Reading a nanobody interface on ketosteroid isomerase, one swap at a time

Target, a bacterial ketosteroid isomerase: MTQRYNTPQEAEDAFYDALEEGDLQQLLSVWAEADDICCMLPMYPLLQGRQGVTDVFTQLFSQGHGVALAISHLSWIQTDDIAIHQVEETIQVLPADTPPPPPFYGTNIYRKDNTGWRLIVHQNAPTPPPPPPEFVMPE
Starting binder, a nanobody: QVQLQESGGGLVEAGGSLRLSCLGSGLNSFSGFSGWFRQAPGKEREFVASIDTFSGYINYADSVKGRFTISRDNAKNTVYLQMSSLKPEDTAVYYCAGLDKSGNTVWGQGTQVTVSS

The enzyme's site is largely greasy and rich in proline. One loop offers Leu41, Pro42 and Met43, another runs from Ser62 to Ala68 around His65, and a third runs from Val93 to Pro102. Strand residues Ile91 and Phe104 add more nonpolar surface. The nanobody, numbered sequentially along its chain, meets this site with all three CDRs and some framework. At the start, its Phe54 and Ser55 rest on the target's Phe104, Tyr57 on Pro101 and Pro102, Leu99 on Val93, Leu94 and Pro95, and Lys101 on His65. Structures and outcomes alike are a prediction model's view of the interface, not laboratory results. The starting nanobody is the first working design, and each variant is compared with the working design of its moment.

What does an acid do in CDR1, where Ser29 has no steady contact with the target? S29D is predicted to leave binding about unchanged, so the working design stays. Asp29 lies lightly near the target's Gln63 and His65, while the binder's Lys101 loses its hold on His65. The new contact may simply offset the lost one.

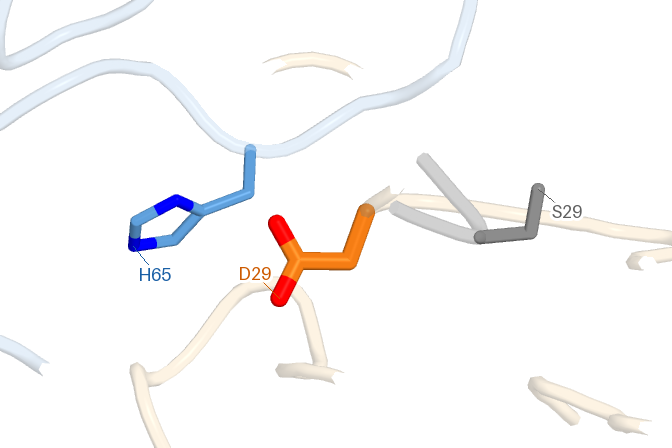
S29D, with the old side chain in gray, the new one in orange and the target's His65 in blue; the old binder is laid onto the new pose. These views use one predicted model apiece and draw its polar contacts as dashes; the text counts only contacts that most of the models share.

What if CDR1 and CDR2 change together, through N28T/G56N? This variant is predicted to weaken binding and is set aside. Thr28 still sits on the target's Gly64, and Asn56 touches Met43 as lightly as Gly56 did. Elsewhere, the binder's Phe33 gains Ile91 but Phe54 loses Phe104. Losing that contact between two aromatic rings may be the cost, though the swaps cannot be judged separately.

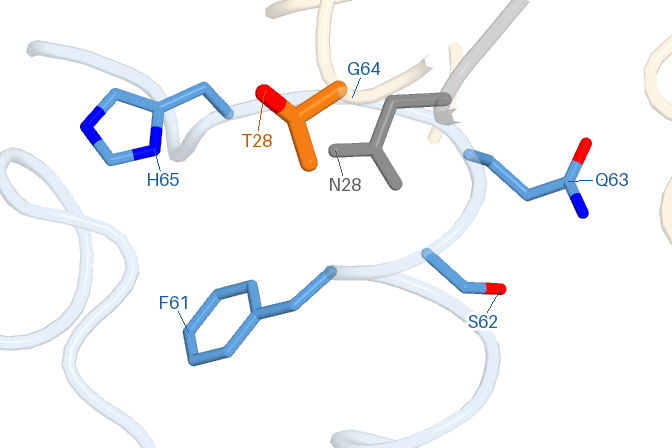
N28T, shown with the target's Phe61, Ser62, Gln63, Gly64 and His65.

Can CDR2 take a proline beside a trimmed aromatic, as in G56P/Y57F? The variant is predicted to weaken binding by a large margin, and the working design stands. Before, Gly56 brushes the target's Met43 and Tyr57 rests on Pro101 and Pro102. Afterward the model settles on no reliable placement, so no contacts can be read. Proline's rigidity may disturb the loop, but the pair does not isolate it.

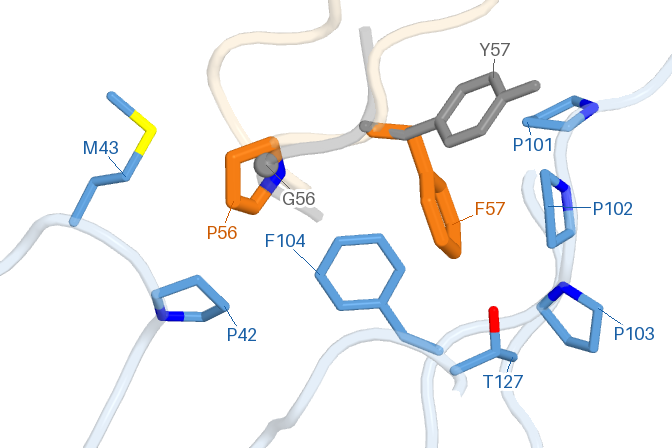
G56P/Y57F, shown with the target's Pro42, Met43, Pro101, Pro102, Pro103, Phe104 and Thr127.

What if Gly56 alone becomes acidic, through G56D? The swap is predicted to weaken binding, so it is not kept. Asp56 makes a firmer contact with the target's Met43 than glycine's light touch. More contact is not better here, perhaps because a charged side chain suits a nonpolar methionine poorly.

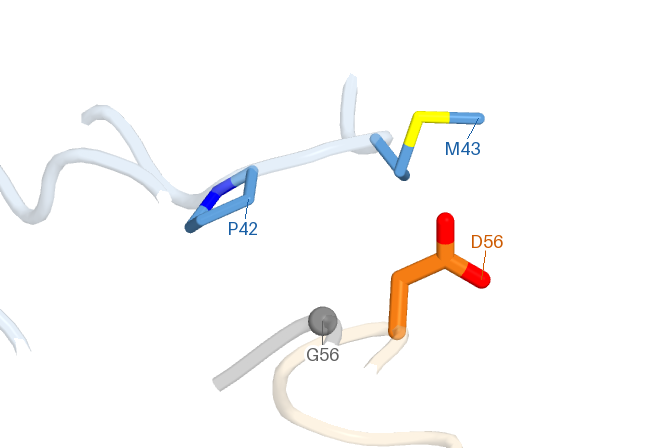
G56D, shown with the target's Pro42 and Met43.

How does N28T/T105V fare, with one swap in CDR1 and the other in CDR3? It is predicted to weaken binding, and the working design remains. Asn28 sits on the target's Gly64, whereas Thr28 only grazes Gly64 and His65. Val105 keeps threonine's contact with Pro95, but the neighboring Leu99 loses its own contact there. Thinner contact at both ends may explain the drop; the share of each swap is unknown.

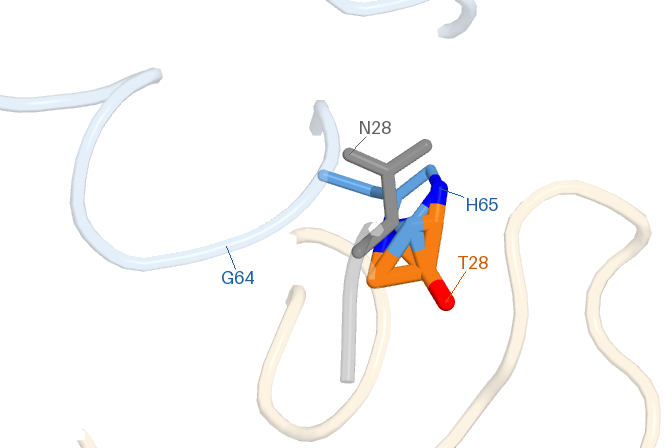
N28T, shown with the target's Gly64 and His65; the old binder is laid onto the new pose.

What about S29R/L99M, a long basic side chain in CDR1 and a more flexible nonpolar one in CDR3? Binding is predicted to weaken, so neither swap is carried forward. Arg29 finds no steady partner, just like Ser29. Met99 keeps leucine's contacts with the target's Val93, Leu94 and Pro95, but the binder's Phe33 loses Leu94. That lost nonpolar contact may matter, though it cannot be assigned to either swap.

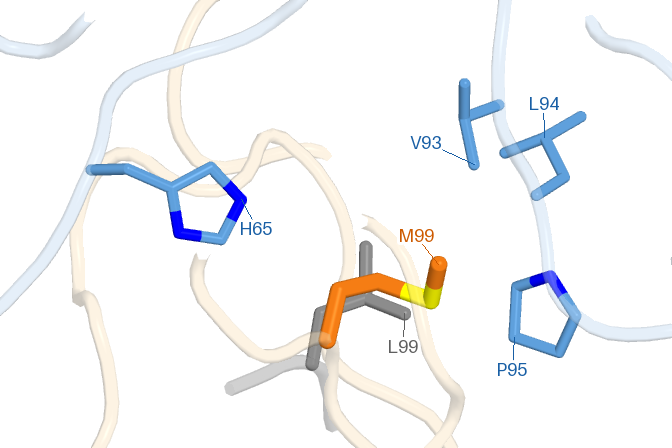
L99M, shown with the target's His65, Val93, Leu94 and Pro95.

What if Tyr57 is cut back to a methyl group next to a proline, in G56P/Y57A? A large weakening of binding is predicted, and the working design stays. Tyr57's contacts with the target's Pro101 and Pro102, and Gly56's touch on Met43, give way to an arrangement too uncertain to interpret. Alanine offers far less surface than tyrosine, which may contribute, but proline arrives with it.

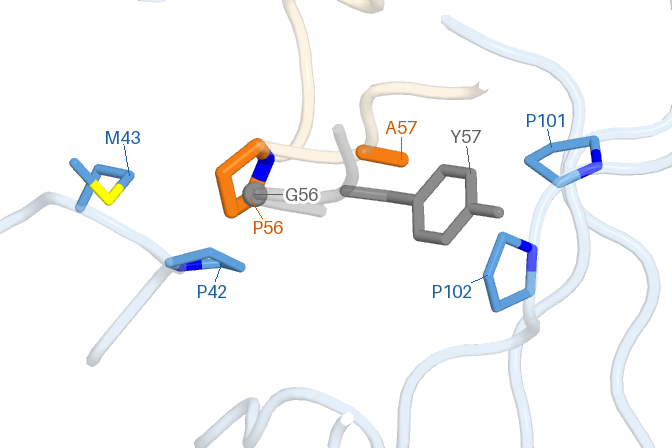
G56P/Y57A, shown with the target's Pro42, Met43, Pro101 and Pro102.

Does a larger, aromatic side chain help at CDR1's Leu27, which has no steady target contact? L27F is predicted to make little difference to binding, so the working design is unchanged. Phe27 now skims the target's Gln63 and Gly64. Such slight contact, with one polar residue and one lacking a side chain, probably gives an aromatic ring little to gain.

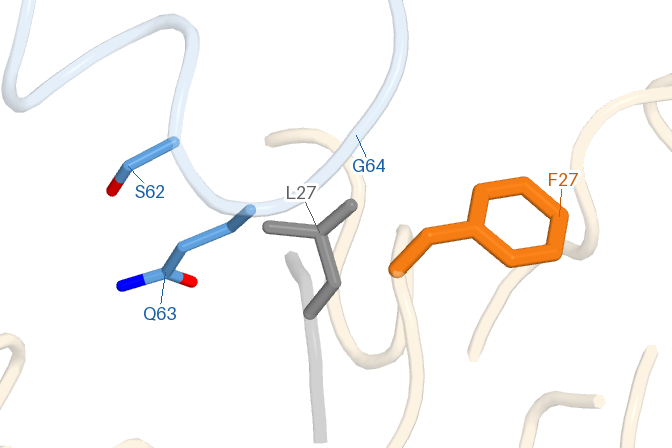
L27F, shown with the target's Ser62, Gln63 and Gly64.

And if Asn28 becomes an aromatic, polar residue, through N28H? Predicted binding holds about level, and the swap is not adopted. Asparagine's contact with the target's Gly64 loosens to a light one with Gln63 and Gly64, while the binder's Asp52 gains Ile91. A small loss and a small gain may cancel.

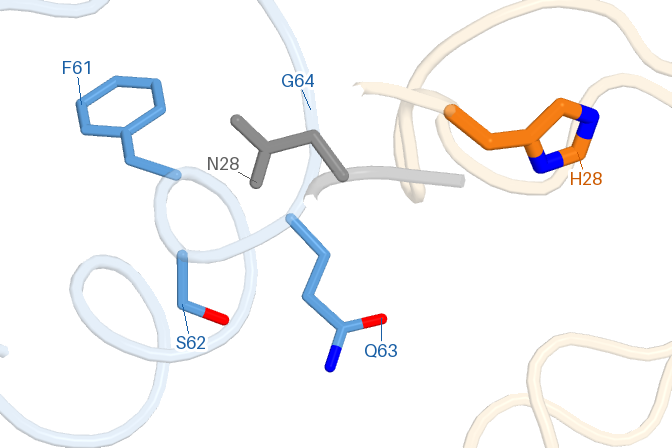
N28H, shown with the target's Phe61, Ser62, Gln63 and Gly64.

What remains when CDR2's Ser55 loses its side chain, in S55G? The variant is predicted to weaken binding, and the working design holds. Ser55 sits on the target's Phe104; Gly55 only grazes Met43. Phe33 gains Ile91, Phe47 gains Thr98, and Tyr57 trades Pro102 for Phe104. These gains apparently do not compensate, perhaps because glycine has no side chain with which to cover Phe104.

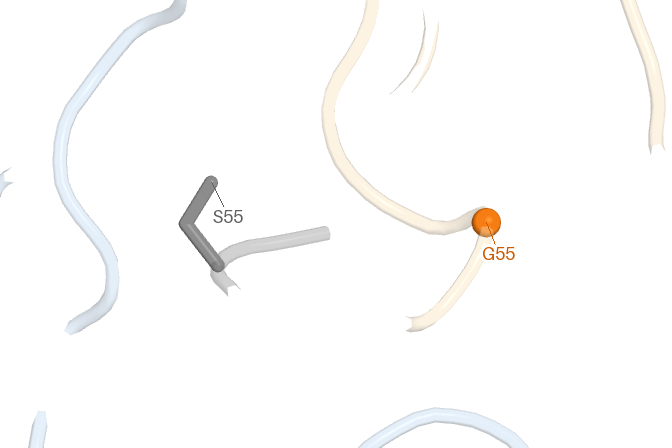
S55G, with the old binder laid onto the new pose and no target residue close enough to be drawn.

Can the aromatic group move along CDR2, through Y57P/N59Y? Binding is predicted to weaken by a large margin, so the working design stays. Tyr57 had rested on the target's Pro101 and Pro102, with Asn59 lightly near Pro99. The model offers no dependable arrangement for the variant. Losing the aromatic ring at position 57 may hurt, but the paired swaps leave that open.

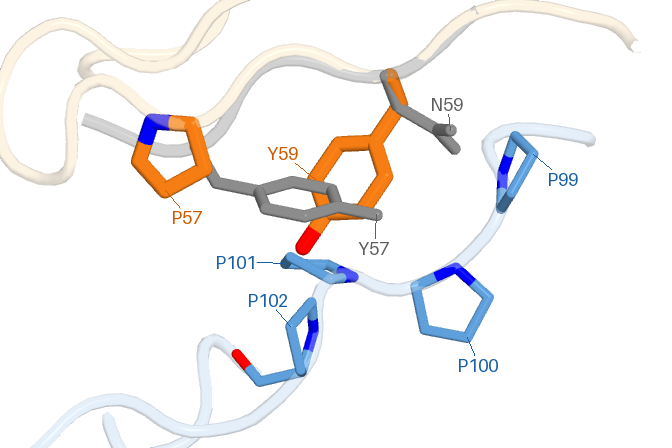
Y57P/N59Y, shown with the target's Pro99, Pro100, Pro101 and Pro102; the variant is laid onto the earlier design's pose.

What do longer polar side chains bring, one in CDR2 and one in CDR3, in S55Q/G103N? Predicted binding is about the same, and the working design is retained. Gln55 keeps the contact with the target's Phe104 and adds a hydrogen bond to Glu89. Asn103 makes steady contact with Val93, where Gly103 only touched Val93 and His65 lightly. Yet Phe54 loses Phe104, which may offset the gains.

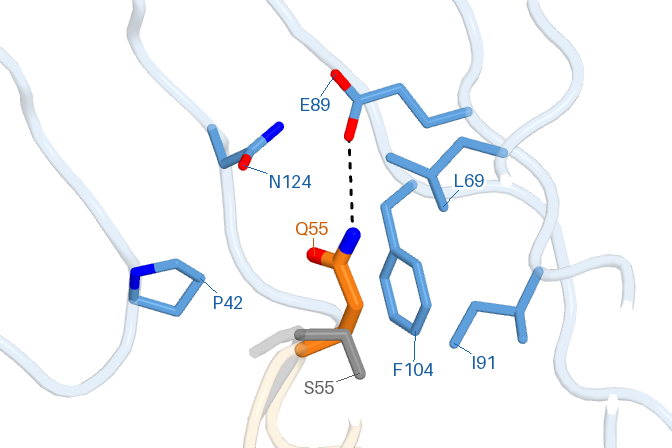
S55Q, shown with the target's Pro42, Leu69, Glu89, Ile91, Phe104 and Asn124.

What if CDR3's Gly103 becomes a large aromatic, through G103F? This swap is predicted to strengthen binding, and it joins the working design. In place of glycine's faint touches on His65 and Val93, Phe103 rests on the target's Glu20, His65, Val67, Ala68 and Val93. Phe37 also gains Ala96, Phe47 gains Thr98, and Ser55's backbone hydrogen-bonds to Thr127. The likely reason is the nonpolar surface that phenylalanine covers and glycine cannot.

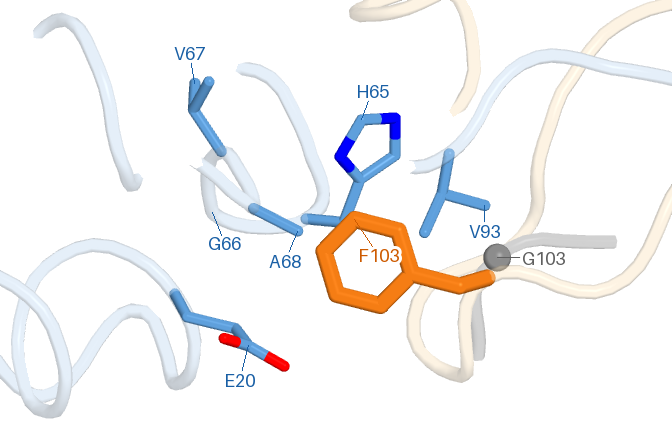
G103F, shown with the target's Glu20, His65, Gly66, Val67, Ala68 and Val93.

With Phe103 in place, what does G32S/F33P do in CDR1? It is predicted to strengthen binding, and both swaps are carried forward. The contacts do not clearly say why. Gly32's light touch on the target's His65 disappears, and position 33 has no steady contact before or after. Asn28 gains Gly64, while the backbone bond from Ser55 to Thr127 is lost. Neither swap can take the credit alone.

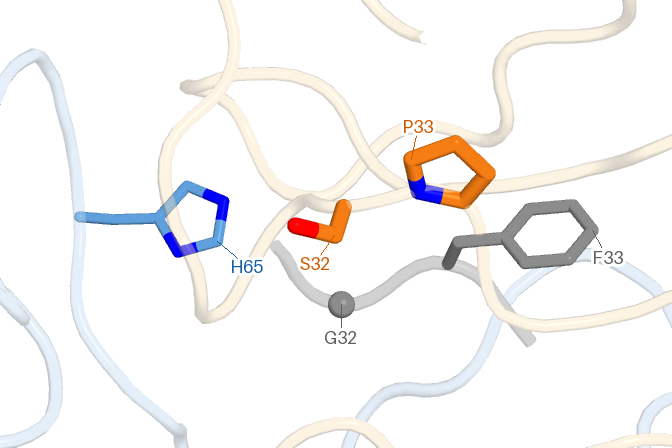
G32S/F33P, shown with the target's His65.

Is a branched, greasy side chain welcome at position 55 when CDR3 also changes, in S55I/S102N? The variant is predicted to weaken binding, so the working design stays. Ile55 keeps serine's contact with the target's Phe104 and adds Ile91, and Tyr57 gains Phe104. But Phe54 loses Pro42, Ile91 and Phe104, and Asn102 lacks Ser102's light touch on His65. Displacing Phe54 may cost more nonpolar contact than Ile55 brings.

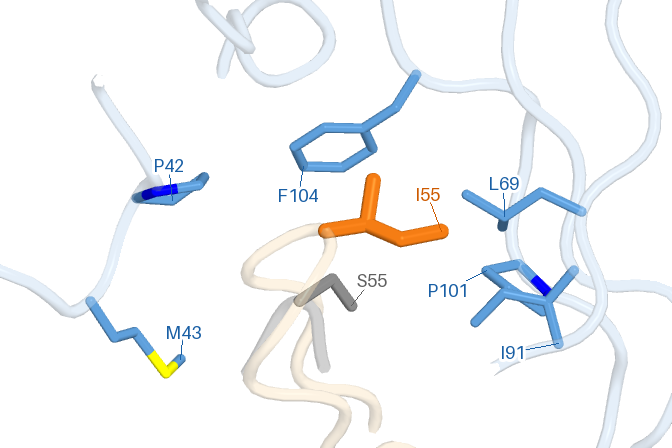
S55I, shown with the target's Pro42, Met43, Leu69, Ile91, Pro101 and Phe104.

What if two aspartates change, one in CDR2 and one in CDR3, through D52I/D100E? Binding is predicted to weaken, and neither swap is kept. Ile52 keeps aspartate's contact with the target's Pro101 and gains Phe104. Glu100, however, only grazes His65, where Asp100 made a backbone hydrogen bond. Phe37 also loses Ala96 and Phe54 loses Pro42. These losses may outweigh the gain, with the two swaps left unseparated.

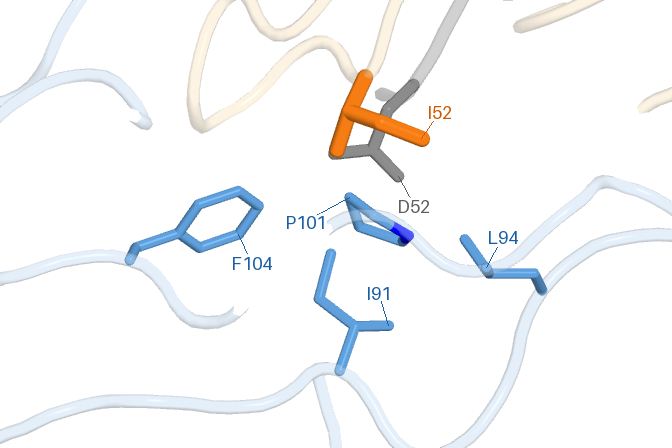
D52I, shown with the target's Ile91, Leu94, Pro101 and Phe104.

Does Ile55 fare differently with a nonpolar partner in CDR1, in S29V/S55I? This variant is predicted to strengthen binding, and it becomes the working design. Val29 touches the target's Leu60 as lightly as Ser29 did. Ile55 rests on Pro42, Ile91, Pro101 and Phe104, where serine met only Phe104. Leu27 gains Gln63, Phe30 gains His65, and Asn28 exchanges Gly64 for a hydrogen bond to Leu60's backbone; Phe54 gives up Ile91. Wider nonpolar cover from Ile55 is a plausible reason, though Val29 came with it.

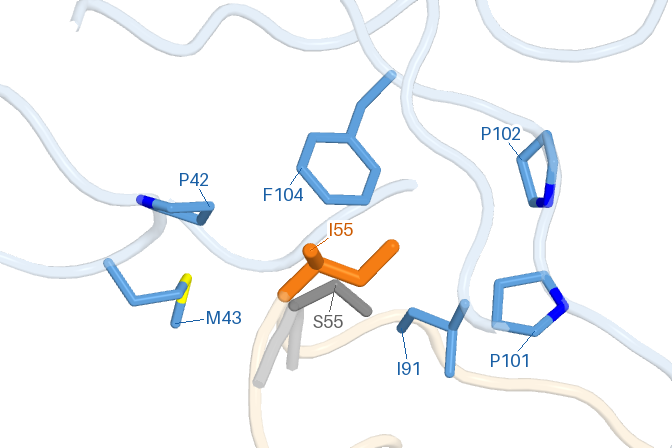
S55I, shown with the target's Pro42, Met43, Ile91, Pro101, Pro102 and Phe104.

The best design overall is this one, carrying S29V, G32S, F33P, S55I and G103F, and its predicted gain over the start is large.

Final binder: QVQLQESGGGLVEAGGSLRLSCLGSGLNVFSSPSGWFRQAPGKEREFVASIDTFIGYINYADSVKGRFTISRDNAKNTVYLQMSSLKPEDTAVYYCAGLDKSFNTVWGQGTQVTVSS

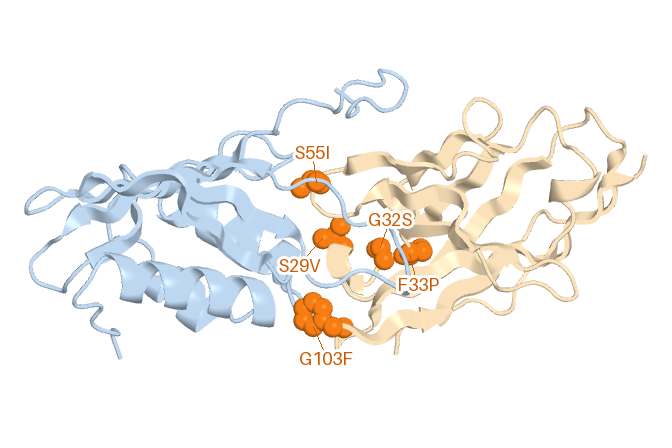
The whole final complex, with the target pale blue, the binder pale orange and the side chains that differ from the start shown as orange spheres.

What does this target want from a binder? The predictions favor broad nonpolar cover. At position 103 they favor phenylalanine, which spans the target's His65, Ala68 and Val93 and is the clearest single gain. At 55, isoleucine can cover Pro42, Ile91, Pro101 and Phe104, but its result depends on the accompanying swap; glycine there is disfavored. Phe54 beside it should keep its place on Pro42 and Phe104. Tyr57 sits well on Pro101 and Pro102, and every variant that replaced it fared far worse, though always with a second swap. Gly56 is best left alone: aspartate weakens predicted binding by itself, and asparagine and proline appear only in losing pairs.

Leu99 suits Val93, Leu94 and Pro95, while Thr105 rests on Pro95 and Ala96 and hydrogen-bonds to Ala96's backbone. Polar groups still have a place: Asn28 hydrogen-bonds to the backbone of Leu60, Ser62 and His65, and Asp100's backbone bonds to His65. Avoid trading these contacts, or Phe54's, for a new one elsewhere without checking the whole interface. The benefit of Ser32 with Pro33 is predicted but unexplained, so it is a weaker guide for other designs.